Designing a nanobody against an AMP-binding protein

The target was an AMP-binding protein from Pseudomonadota, or possibly one domain of it: YPQASTIHGLFEAQVRRTPEAIAVECEGQRVSYAELNARASRVAHALIGLGVGPDARVGLCAERGVELVIGLLGILKAGGGYVPLDPSYPSERLAYMLEDSAPVAVLTQS

The starting nanobody, numbered sequentially along its chain, was this: QVQLQESGGGLVQPGGSLRLSCAASGFTGQLYVLSWVRQAPGEGREWVSDISFVGGDTFYADSVKGRFTIARDNVKNTLYLLMDSLKSDDTAVYYCARGSPLSGGRADGYDHWGQGTQVTVSS

Backbone model:
């Protein structure tokens, strides 16, 4: 029986149906399902290479926008759990959240 | 501090081959991508290929797939681009760049760039 009940599984099914349709639009940037999937899969492969799997938490520290979505989908595709880390929080608060959640890695923007 | 330096560019005839190298140093952490990005005269930047640091997965632009090969030597900390079956369209300055995995596949958004190496494909 298909495993399409996961968020990333439903996303991947939509990529197959409408690869050229716009999946995310933010501040004039428009990204198709195919492009979003390709970029998220690259993130997933990097995380899998570090050993990320079902028991691993990965921090995601990115501004609202396309890269946040890419990071979220990449973590889910790798089988990990994401830990949201708002970059607008004070560094002391972020440090506490990192200590408390103890993620195995943190994805940040360049 | 992160430093990137390209070498191996030059003049080559159509159908020829070149190998570009990018010496990399000063890296911290493991979550990054290394990319080749090129810029032809009068054009914007075009992403060419990248490789993830840990997993070694490789990705290519459609315009170079089957002709170019990206590789990395982690011991020497060197990124390579083997360019076969070169065409006049491949004439550009080739840059080595590093960034977040979130930037993979883009022509921009990298945090560190080399100086570039010129590749000219001409009869």
């Amino acid at each position: 029986y298909p495993q399409a009940s996961t968020i990333h599984g439903l996303f991947e099914a939509q990529v197959r149906r409408t690869p050229e349709a716009i999946a995310v639009e933010c501040e004039g940037q428009r990204v198709s399902y195919a492009e979003l999937n390709a970029r998220a899969s690259r993130v997933a492969h990097a995380l899998i290479g570090l050993g990320v799997g079902p028991d691993a938490r990965v921090g995601l520290c990115a501004e609202r926008g396309v890269e946040l979505v890419i990071g979220l989908l990449g973590i889910l595709k790798a089988g990990g759990g994401y830990v949201p880390l708002d970059p607008s929080y004070p560094s002391e608060r972020l440090a506490y959240m990192l200590e408390d959640s103890a993620p195995v890695a943190v994805l940040t923007q360049s | 501090q992160v430093q990137l330096q390209e070498s191996g560019g030059g003049l080559v005839q159509p159908g020829g081959s070149l190998r570009l190298s990018c010496a990399a140093s000063g890296f911290t952490g493991q979550l990054y991508v290394l990319s080749w990005v090129r810029q032809a005269p009068g054009e914007g930047r075009e992403w060419v290929s990248d490789i993830s640091f840990v997993g070694g997965d490789t990705f290519y632009a459609d315009s170079v797939k089957g002709r170019f090969t990206i590789a990395r030597d982690n011991v020497k900390n060197t990124l390579y681009l083997l360019m076969d079956s070169l065409k006049s369209d491949d004439t550009a300055v080739y840059y080595c760049a590093r960034g977040s995995p979130l930037s993979g596949g883009r022509a921009d958004g990298y945090d560190h760039w080399g100086q570039g190496t010129q590749v000219t494909v001409s009869s």

None of these binders was made or assayed, so every structure and outcome is a computed prediction.

We begin with p.Gln30Lys/p.Phe53Ala. The binder's Gln30, in CDR1, grazed target Leu50, while Phe53, in CDR2, had no lasting contact. Predicted binding was weaker, and the starting sequence remained the working design. Lys30 brushed target Thr108 and Ala53 found no partner, so the contacts offered little explanation.

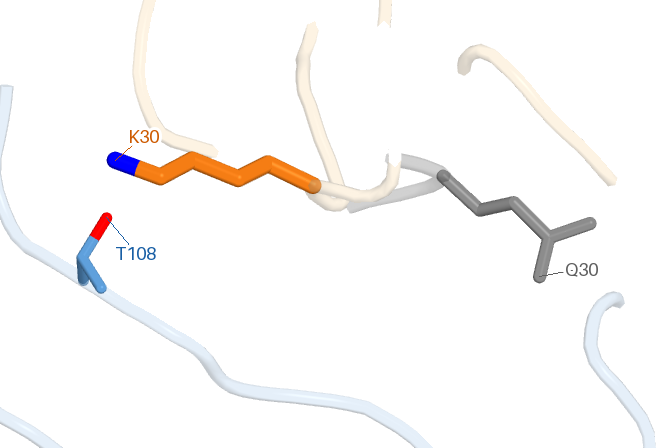
Here is p.Gln30Lys near target Thr108, with the old binder laid onto the new pose, the old side chain gray, the new one orange and the target blue. In every panel, a dashed line is a polar contact in that particular model; the discussion ignores those that don't recur across predictions.

In CDR3, p.Leu102Glu replaced a leucine that lay against target Glu67, Ile70 and Gln109 and hydrogen-bonded through its backbone to Arg39. This design came out far behind in the prediction. It could not be placed reliably on the target, probably because a negative charge suited neither the greasy Ile70 nor the acidic Glu67.

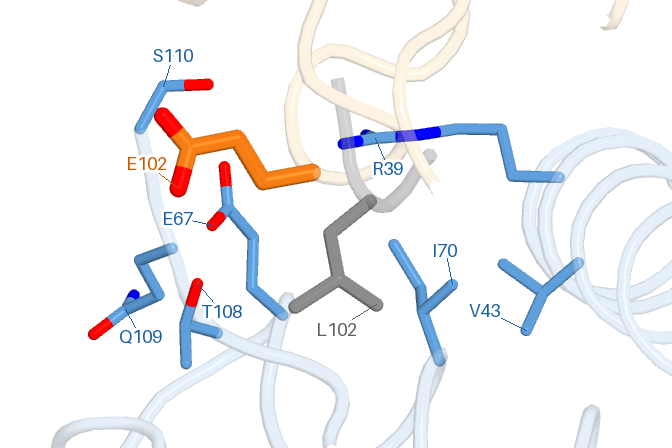
The p.Leu102Glu variant is laid onto the earlier pose, near target Arg39, Glu67 and Ile70.

The swap p.Phe59Thr removed a CDR2 ring that rested on target Arg42. Predicted binding was reduced. Threonine hardly reached the arginine, and the binder's framework Trp47 lost it too. Binder Leu31 traded target Leu47 and Leu50 for Ala105, while binder Phe53 picked up Ala46 and Leu50. Poorer coverage of Arg42 was a plausible cause.

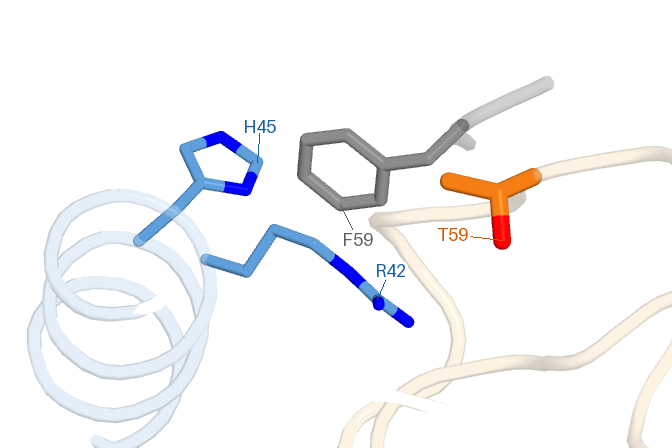
This is p.Phe59Thr beside target Arg42 and His45.

Back in CDR3, p.Pro101Ile changed a proline that sat against target Leu107. Predicted binding was much stronger, and this became the working design. Isoleucine reached Arg42 and Val43 on a target helix, although binder Trp47 let go of Arg42 and binder Leu102 of Gln109. A branched hydrocarbon probably fitted that helical surface better, and removing proline's ring may also have freed the loop's backbone.

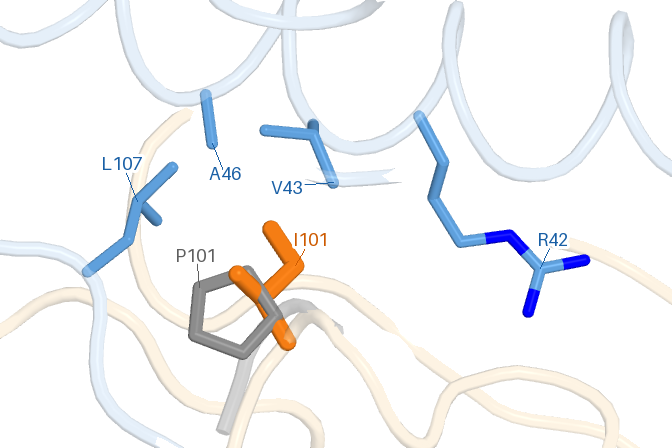
Target Arg42, Val43, Ala46 and Leu107 are drawn around p.Pro101Ile.

With Ile101 in place came p.Ser100Ala/p.Arg106Asn, both in CDR3. Ser100 hydrogen-bonded to the backbone of target Thr108, touched Gln109 and Ser110, and bonded to Ser110 through its own backbone. Binder Arg106 hydrogen-bonded to target Gln29 and lay against Arg39, despite their like charges. The pair was predicted to be severely damaging. No dependable binding position emerged; lost hydrogen bonds were a likely reason, though neither swap could be singled out.

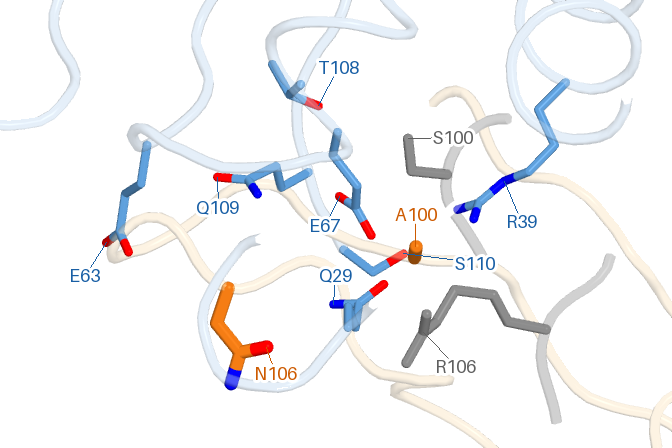
The earlier pose carries p.Ser100Ala/p.Arg106Asn, with target Gln29, Arg39, Thr108 and Ser110.

Next, p.Ser103Phe replaced a CDR3 serine that only skimmed target Glu67 and Ser110. It was expected to hurt badly. The modelled complex became uncertain, suggesting that a light contact did not mean there was room for a large nonpolar ring.

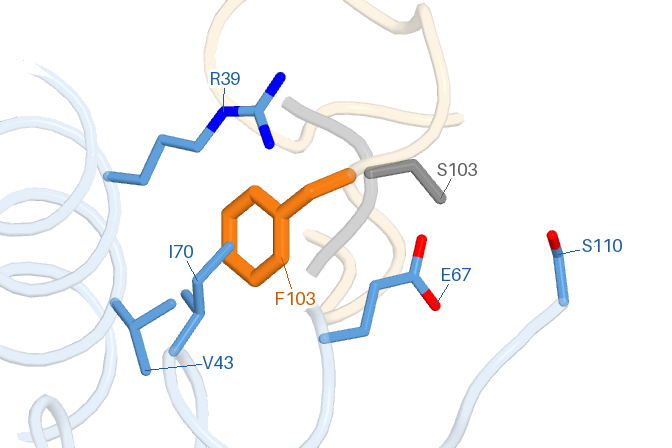
Here p.Ser103Phe appears with target Arg39, Glu67, Ile70 and Ser110.

Now consider p.Asp50Leu, in CDR2, where the aspartate formed a salt bridge with target Arg42. Predicted binding was far weaker, with no trustworthy placement of the nanobody. Leucine is similar in shape but uncharged, so it presumably left the arginine without its counter-charge.

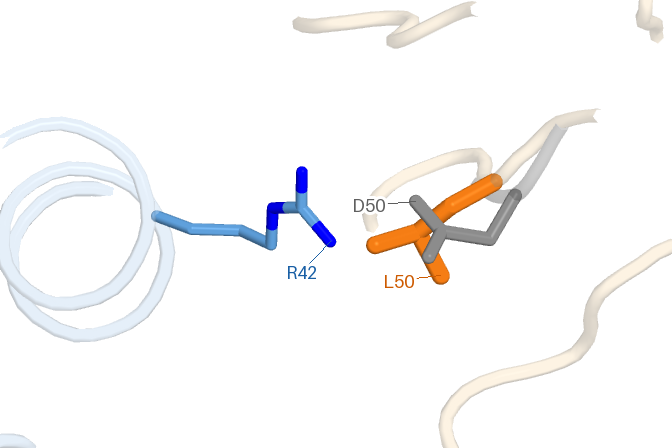
The p.Asp50Leu variant is overlaid on the earlier pose beside target Arg42.

The design p.Ser100Gly/p.Gly105Asp altered the serine that held target Thr108 through Ser110, along with a CDR3 glycine in faint contact with target Arg42. It fell well behind in the prediction and settled into no clear position. Glycine would remove a hydrogen-bonding hydroxyl and loosen the loop, while aspartate might strain it at 105; either could have been responsible.

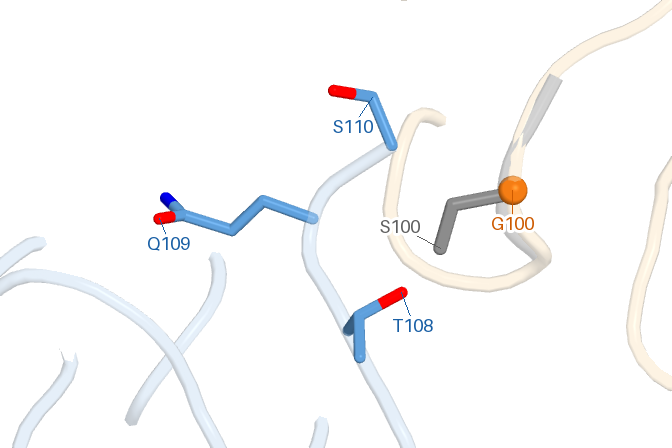
The p.Ser100Gly swap is shown with target Thr108, Gln109 and Ser110.

With p.Leu102Tyr, an aromatic ring replaced the leucine lying on target Glu67 and Ile70. Predicted binding was sharply reduced, and the binding geometry was unresolved. Taken with the glutamate result, this suggested a site that preferred a nonpolar side chain of moderate size.

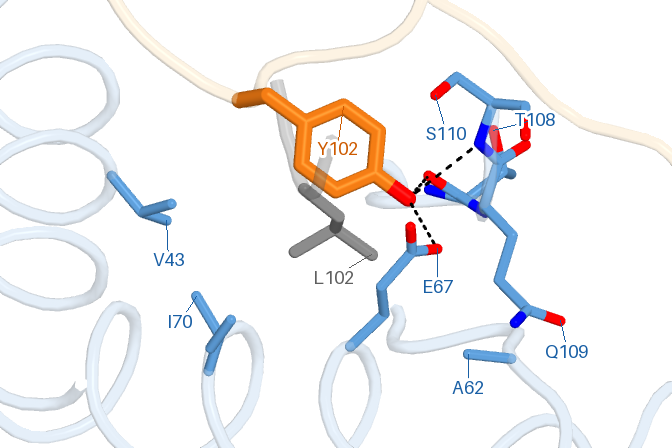
This view shows p.Leu102Tyr among target Val43, Glu67, Ile70 and Gln109.

Then came p.Gln30Lys/p.Gly104Ala. Binder Gln30 now rested on target Leu50, and Gly104, in CDR3, made backbone hydrogen bonds to target Arg39 and Arg42. The pair came out ahead in the prediction, and both swaps joined Ile101 in the working design. Lys30 kept Leu50, while Ala104 leaned on Arg42 in place of those bonds. Binder Leu102 regained target Gln109, and binder Asp57 eased off target His45. The added methyl group may have improved the fit, but its effect was never separated from the lysine's.

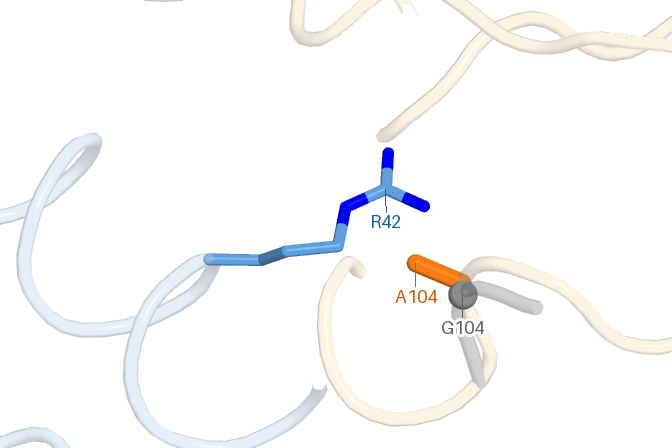
Here is p.Gly104Ala next to target Arg42.

On that background, p.Val54Ile lengthened a CDR2 valine that covered target Ala46, Gly49 and Leu50. Predicted binding was essentially unchanged, so valine stayed. Isoleucine met the same residues, and its extra carbon apparently added little.

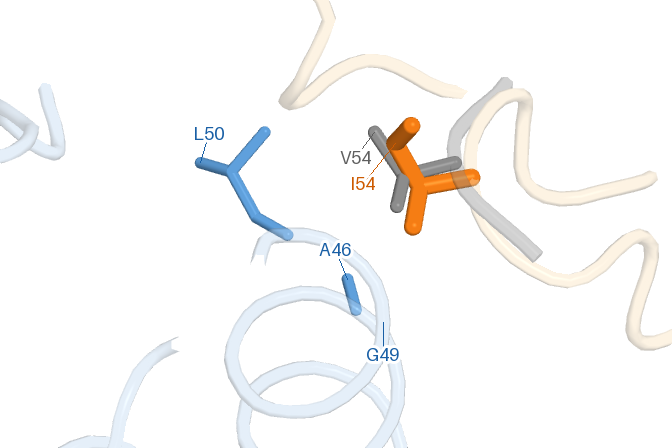
Target Ala46, Gly49 and Leu50 are shown with p.Val54Ile.

The swap p.Ser103Val replaced a serine that by now hydrogen-bonded to target Glu67. It was predicted to be very damaging. The nanobody shifted, leaving its Val103 just brushing the target's Val104 and Ala105. Binder Ser100 lost target Ser110, and binder Ala104 lost Arg42. Like phenylalanine, valine has no side-chain hydrogen bond to offer, which may explain why neither suited this position.

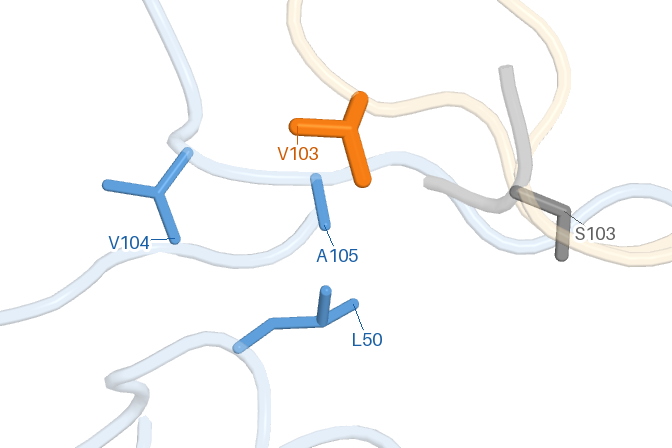
With the old binder laid onto the new pose, p.Ser103Val appears with target Leu50, Val104 and Ala105.

Over in CDR1, p.Leu31Thr changed a leucine nestled among target Ala46, Leu47, Leu50 and Leu107. Predicted binding was weaker. Threonine kept only Leu107, while binder Val54 lost Ala46 and binder Leu102 lost Gln109. A shorter, more polar side chain probably could not span this hydrophobic patch between helix and strand.

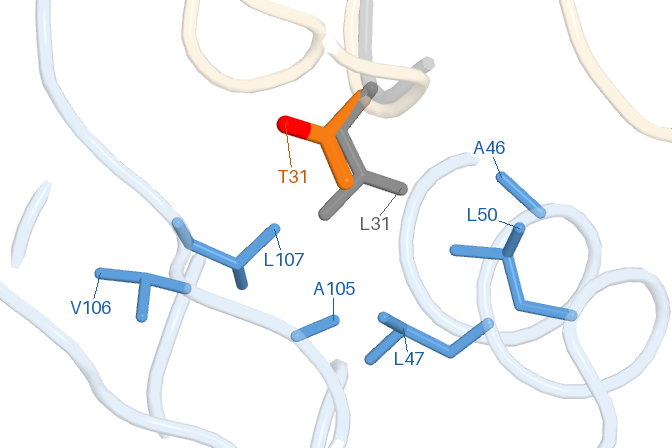
This is p.Leu31Thr with target Ala46, Leu47, Leu50 and Leu107.

In p.Asp50Trp/p.Asp57Tyr, two CDR2 aspartates became aromatic. The first had formed the salt bridge to target Arg42, and the second had just grazed target His45. The combination was expected to hurt greatly, and it gave no credible complex. Losing the salt bridge would fit the earlier leucine result, although added bulk at either position might have contributed.

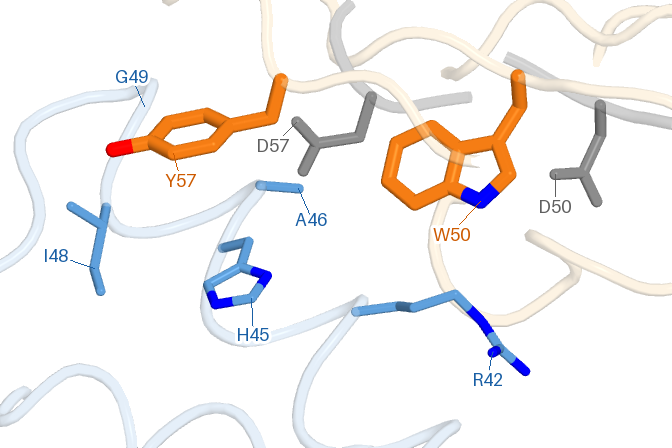
Both swaps of p.Asp50Trp/p.Asp57Tyr are drawn with target Arg42, His45 and Ala46.

The design p.Leu102Arg/p.Ala104Phe replaced the leucine touching target Glu67, Ile70 and Gln109 and the alanine touching target Arg42. Predicted binding was much weaker, with the nanobody's placement left in doubt. You might imagine arginine pairing with Glu67, but the two larger side chains probably crowded the loop, and their shares of the loss could not be told apart.

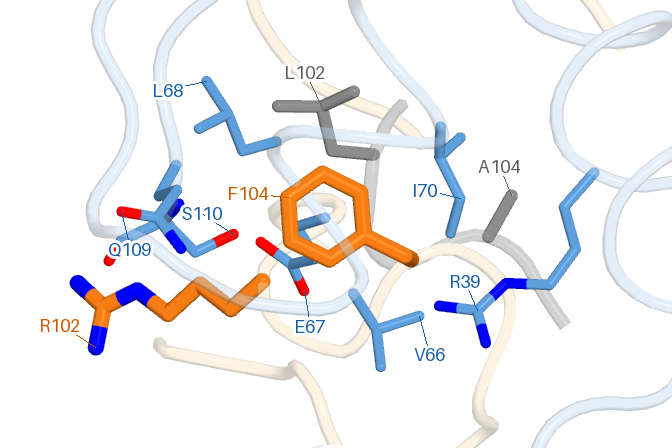
Laid onto the earlier pose, p.Leu102Arg/p.Ala104Phe is seen with target Arg39, Glu67, Ile70 and Gln109.

Another pair, p.Val54Thr/p.Asp111Tyr, changed the valine on target Ala46, Gly49 and Leu50 and a CDR3 aspartate against target Ser110. It came out behind in the prediction. Thr54 retained only Leu50. Tyr111 stayed against Ser110 and added a hydrogen bond to its backbone, but binder Gly109 lost its own bond to that residue and binder Ser100 no longer pressed against it. Binder Leu102 also lost target Gln109. The new bond apparently did not repay those losses.

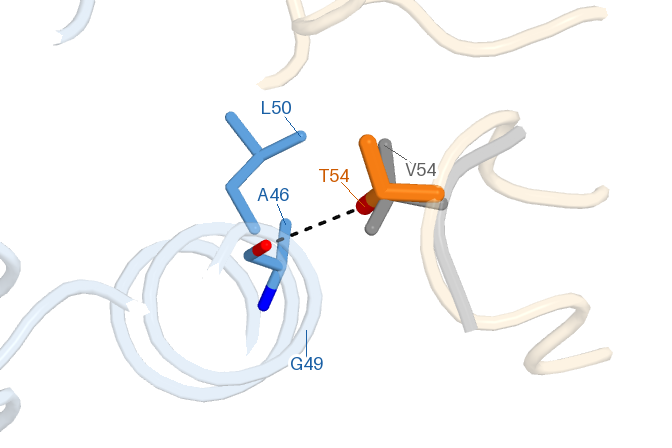
The p.Val54Thr swap is pictured with target Ala46, Gly49 and Leu50.

In p.Phe59Asp/p.Ser103Asn, the swaps fell on the ring lying against target Arg42 and the serine bonded to target Glu67. Together they were predicted to be tolerated, with no real gain, and were not kept. Asp59 scarcely reached Arg42, and Asn103 hydrogen-bonded to the backbone of target Gln109. Binder Ser52 and the backbone of binder Asp57 gained hydrogen bonds to Arg42, and Asp57 returned to target His45. Meanwhile binder Ser100 lost target Ser110, and binder Ala104 lost Arg42. The new polar contacts may have offset the missing ones.

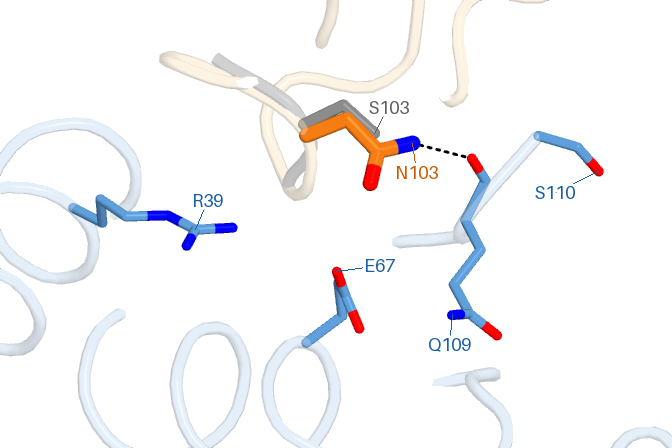
Here p.Ser103Asn is shown among target Arg39, Glu67, Gln109 and Ser110.

The design p.Val54Leu/p.Ile101Tyr enlarged both the valine on target Ala46, Gly49 and Leu50 and the isoleucine, which now lay on target Val43 and Ala46. Predicted binding was greatly reduced. Leu54 touched only Gly49, Tyr101 touched only Ala46, and binder Ala104 lost target Arg42. This helical face seemed to suit compact side chains branched near the backbone, though neither swap was examined alone.

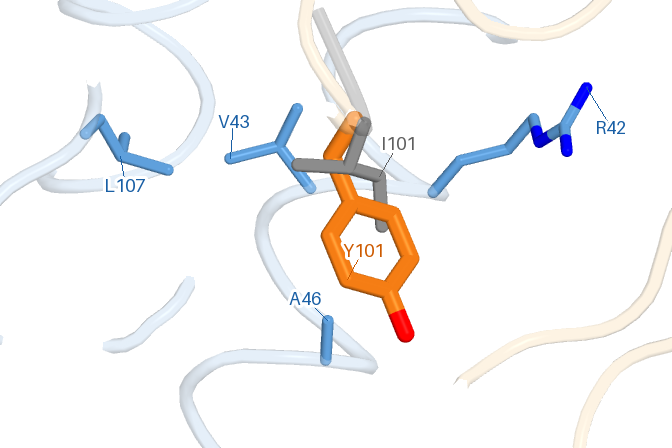
Target Arg42, Val43, Ala46 and Leu107 accompany p.Ile101Tyr.

The swap p.Ser100Ile put a hydrocarbon in place of the serine hydrogen-bonded to target Thr108 and Ser110. It came out far behind in the prediction, with no convincing bound arrangement. Isoleucine, like alanine and glycine before it, lacks a hydroxyl, which pointed to the bond with Thr108 as the likely need.

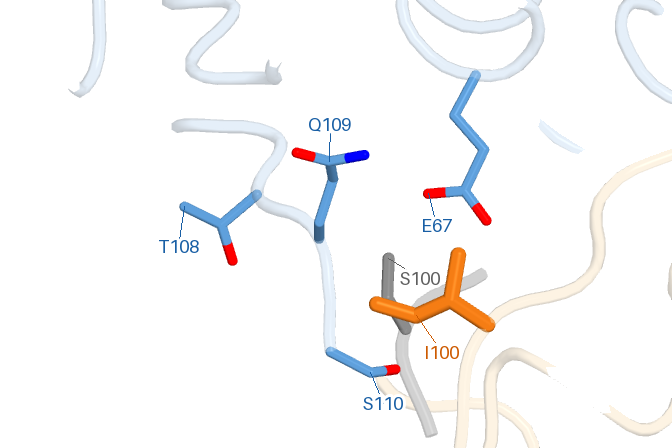
The p.Ser100Ile variant is laid onto the earlier pose near target Thr108, Gln109 and Ser110.

The best design of the series therefore carried p.Gln30Lys/p.Pro101Ile/p.Gly104Ala. Its predicted binding was much stronger than that of the start, and its interface was modelled with confidence. Its sequence was this: QVQLQESGGGLVQPGGSLRLSCAASGFTGKLYVLSWVRQAPGEGREWVSDISFVGGDTFYADSVKGRFTIARDNVKNTLYLLMDSLKSDDTAVYYCARGSILSAGRADGYDHWGQGTQVTVSS

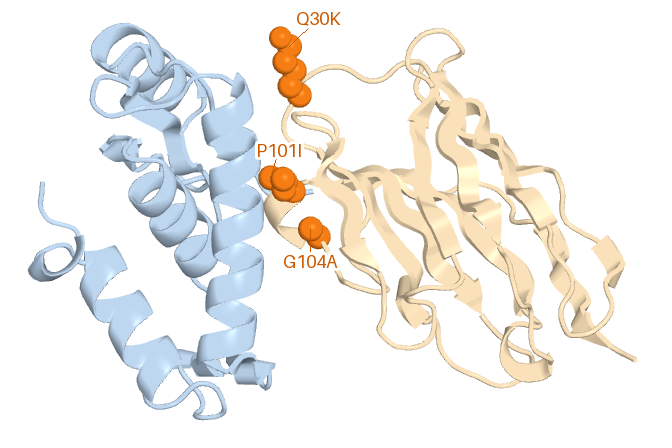
The whole final complex has the target in pale blue, the binder in pale orange and the side chains that differ from the start as orange spheres.

So what did this target want from a binder? Along its helix from Val43 to Leu50, the predictions favored aliphatic binder side chains: leucine at 31, valine or isoleucine at 54, and isoleucine at 101, the swap with the largest predicted benefit. They also favored binder Leu102 against target Glu67 and Ile70. Lys30 and Ala104 were predicted to be advantageous together, with neither assessed alone.

Around that core, the predictions favored specific polar partners. Binder Asp50 supplied the counter-charge for target Arg42, and Phe59 covered the same arginine, although that ring appeared dispensable when new hydrogen bonds formed. Binder Ser100 held the target's backbone at Thr108, and position 103 suited a small hydrogen-bonding residue, serine or, alongside Asp59, asparagine. The predictions argued against removing the charge at 50 or the hydroxyl at 100, shortening Leu31 to a polar residue, putting a charge at 102 or a nonpolar side chain at 103, and placing aromatic rings in the CDR3 stretch from 101 to 104.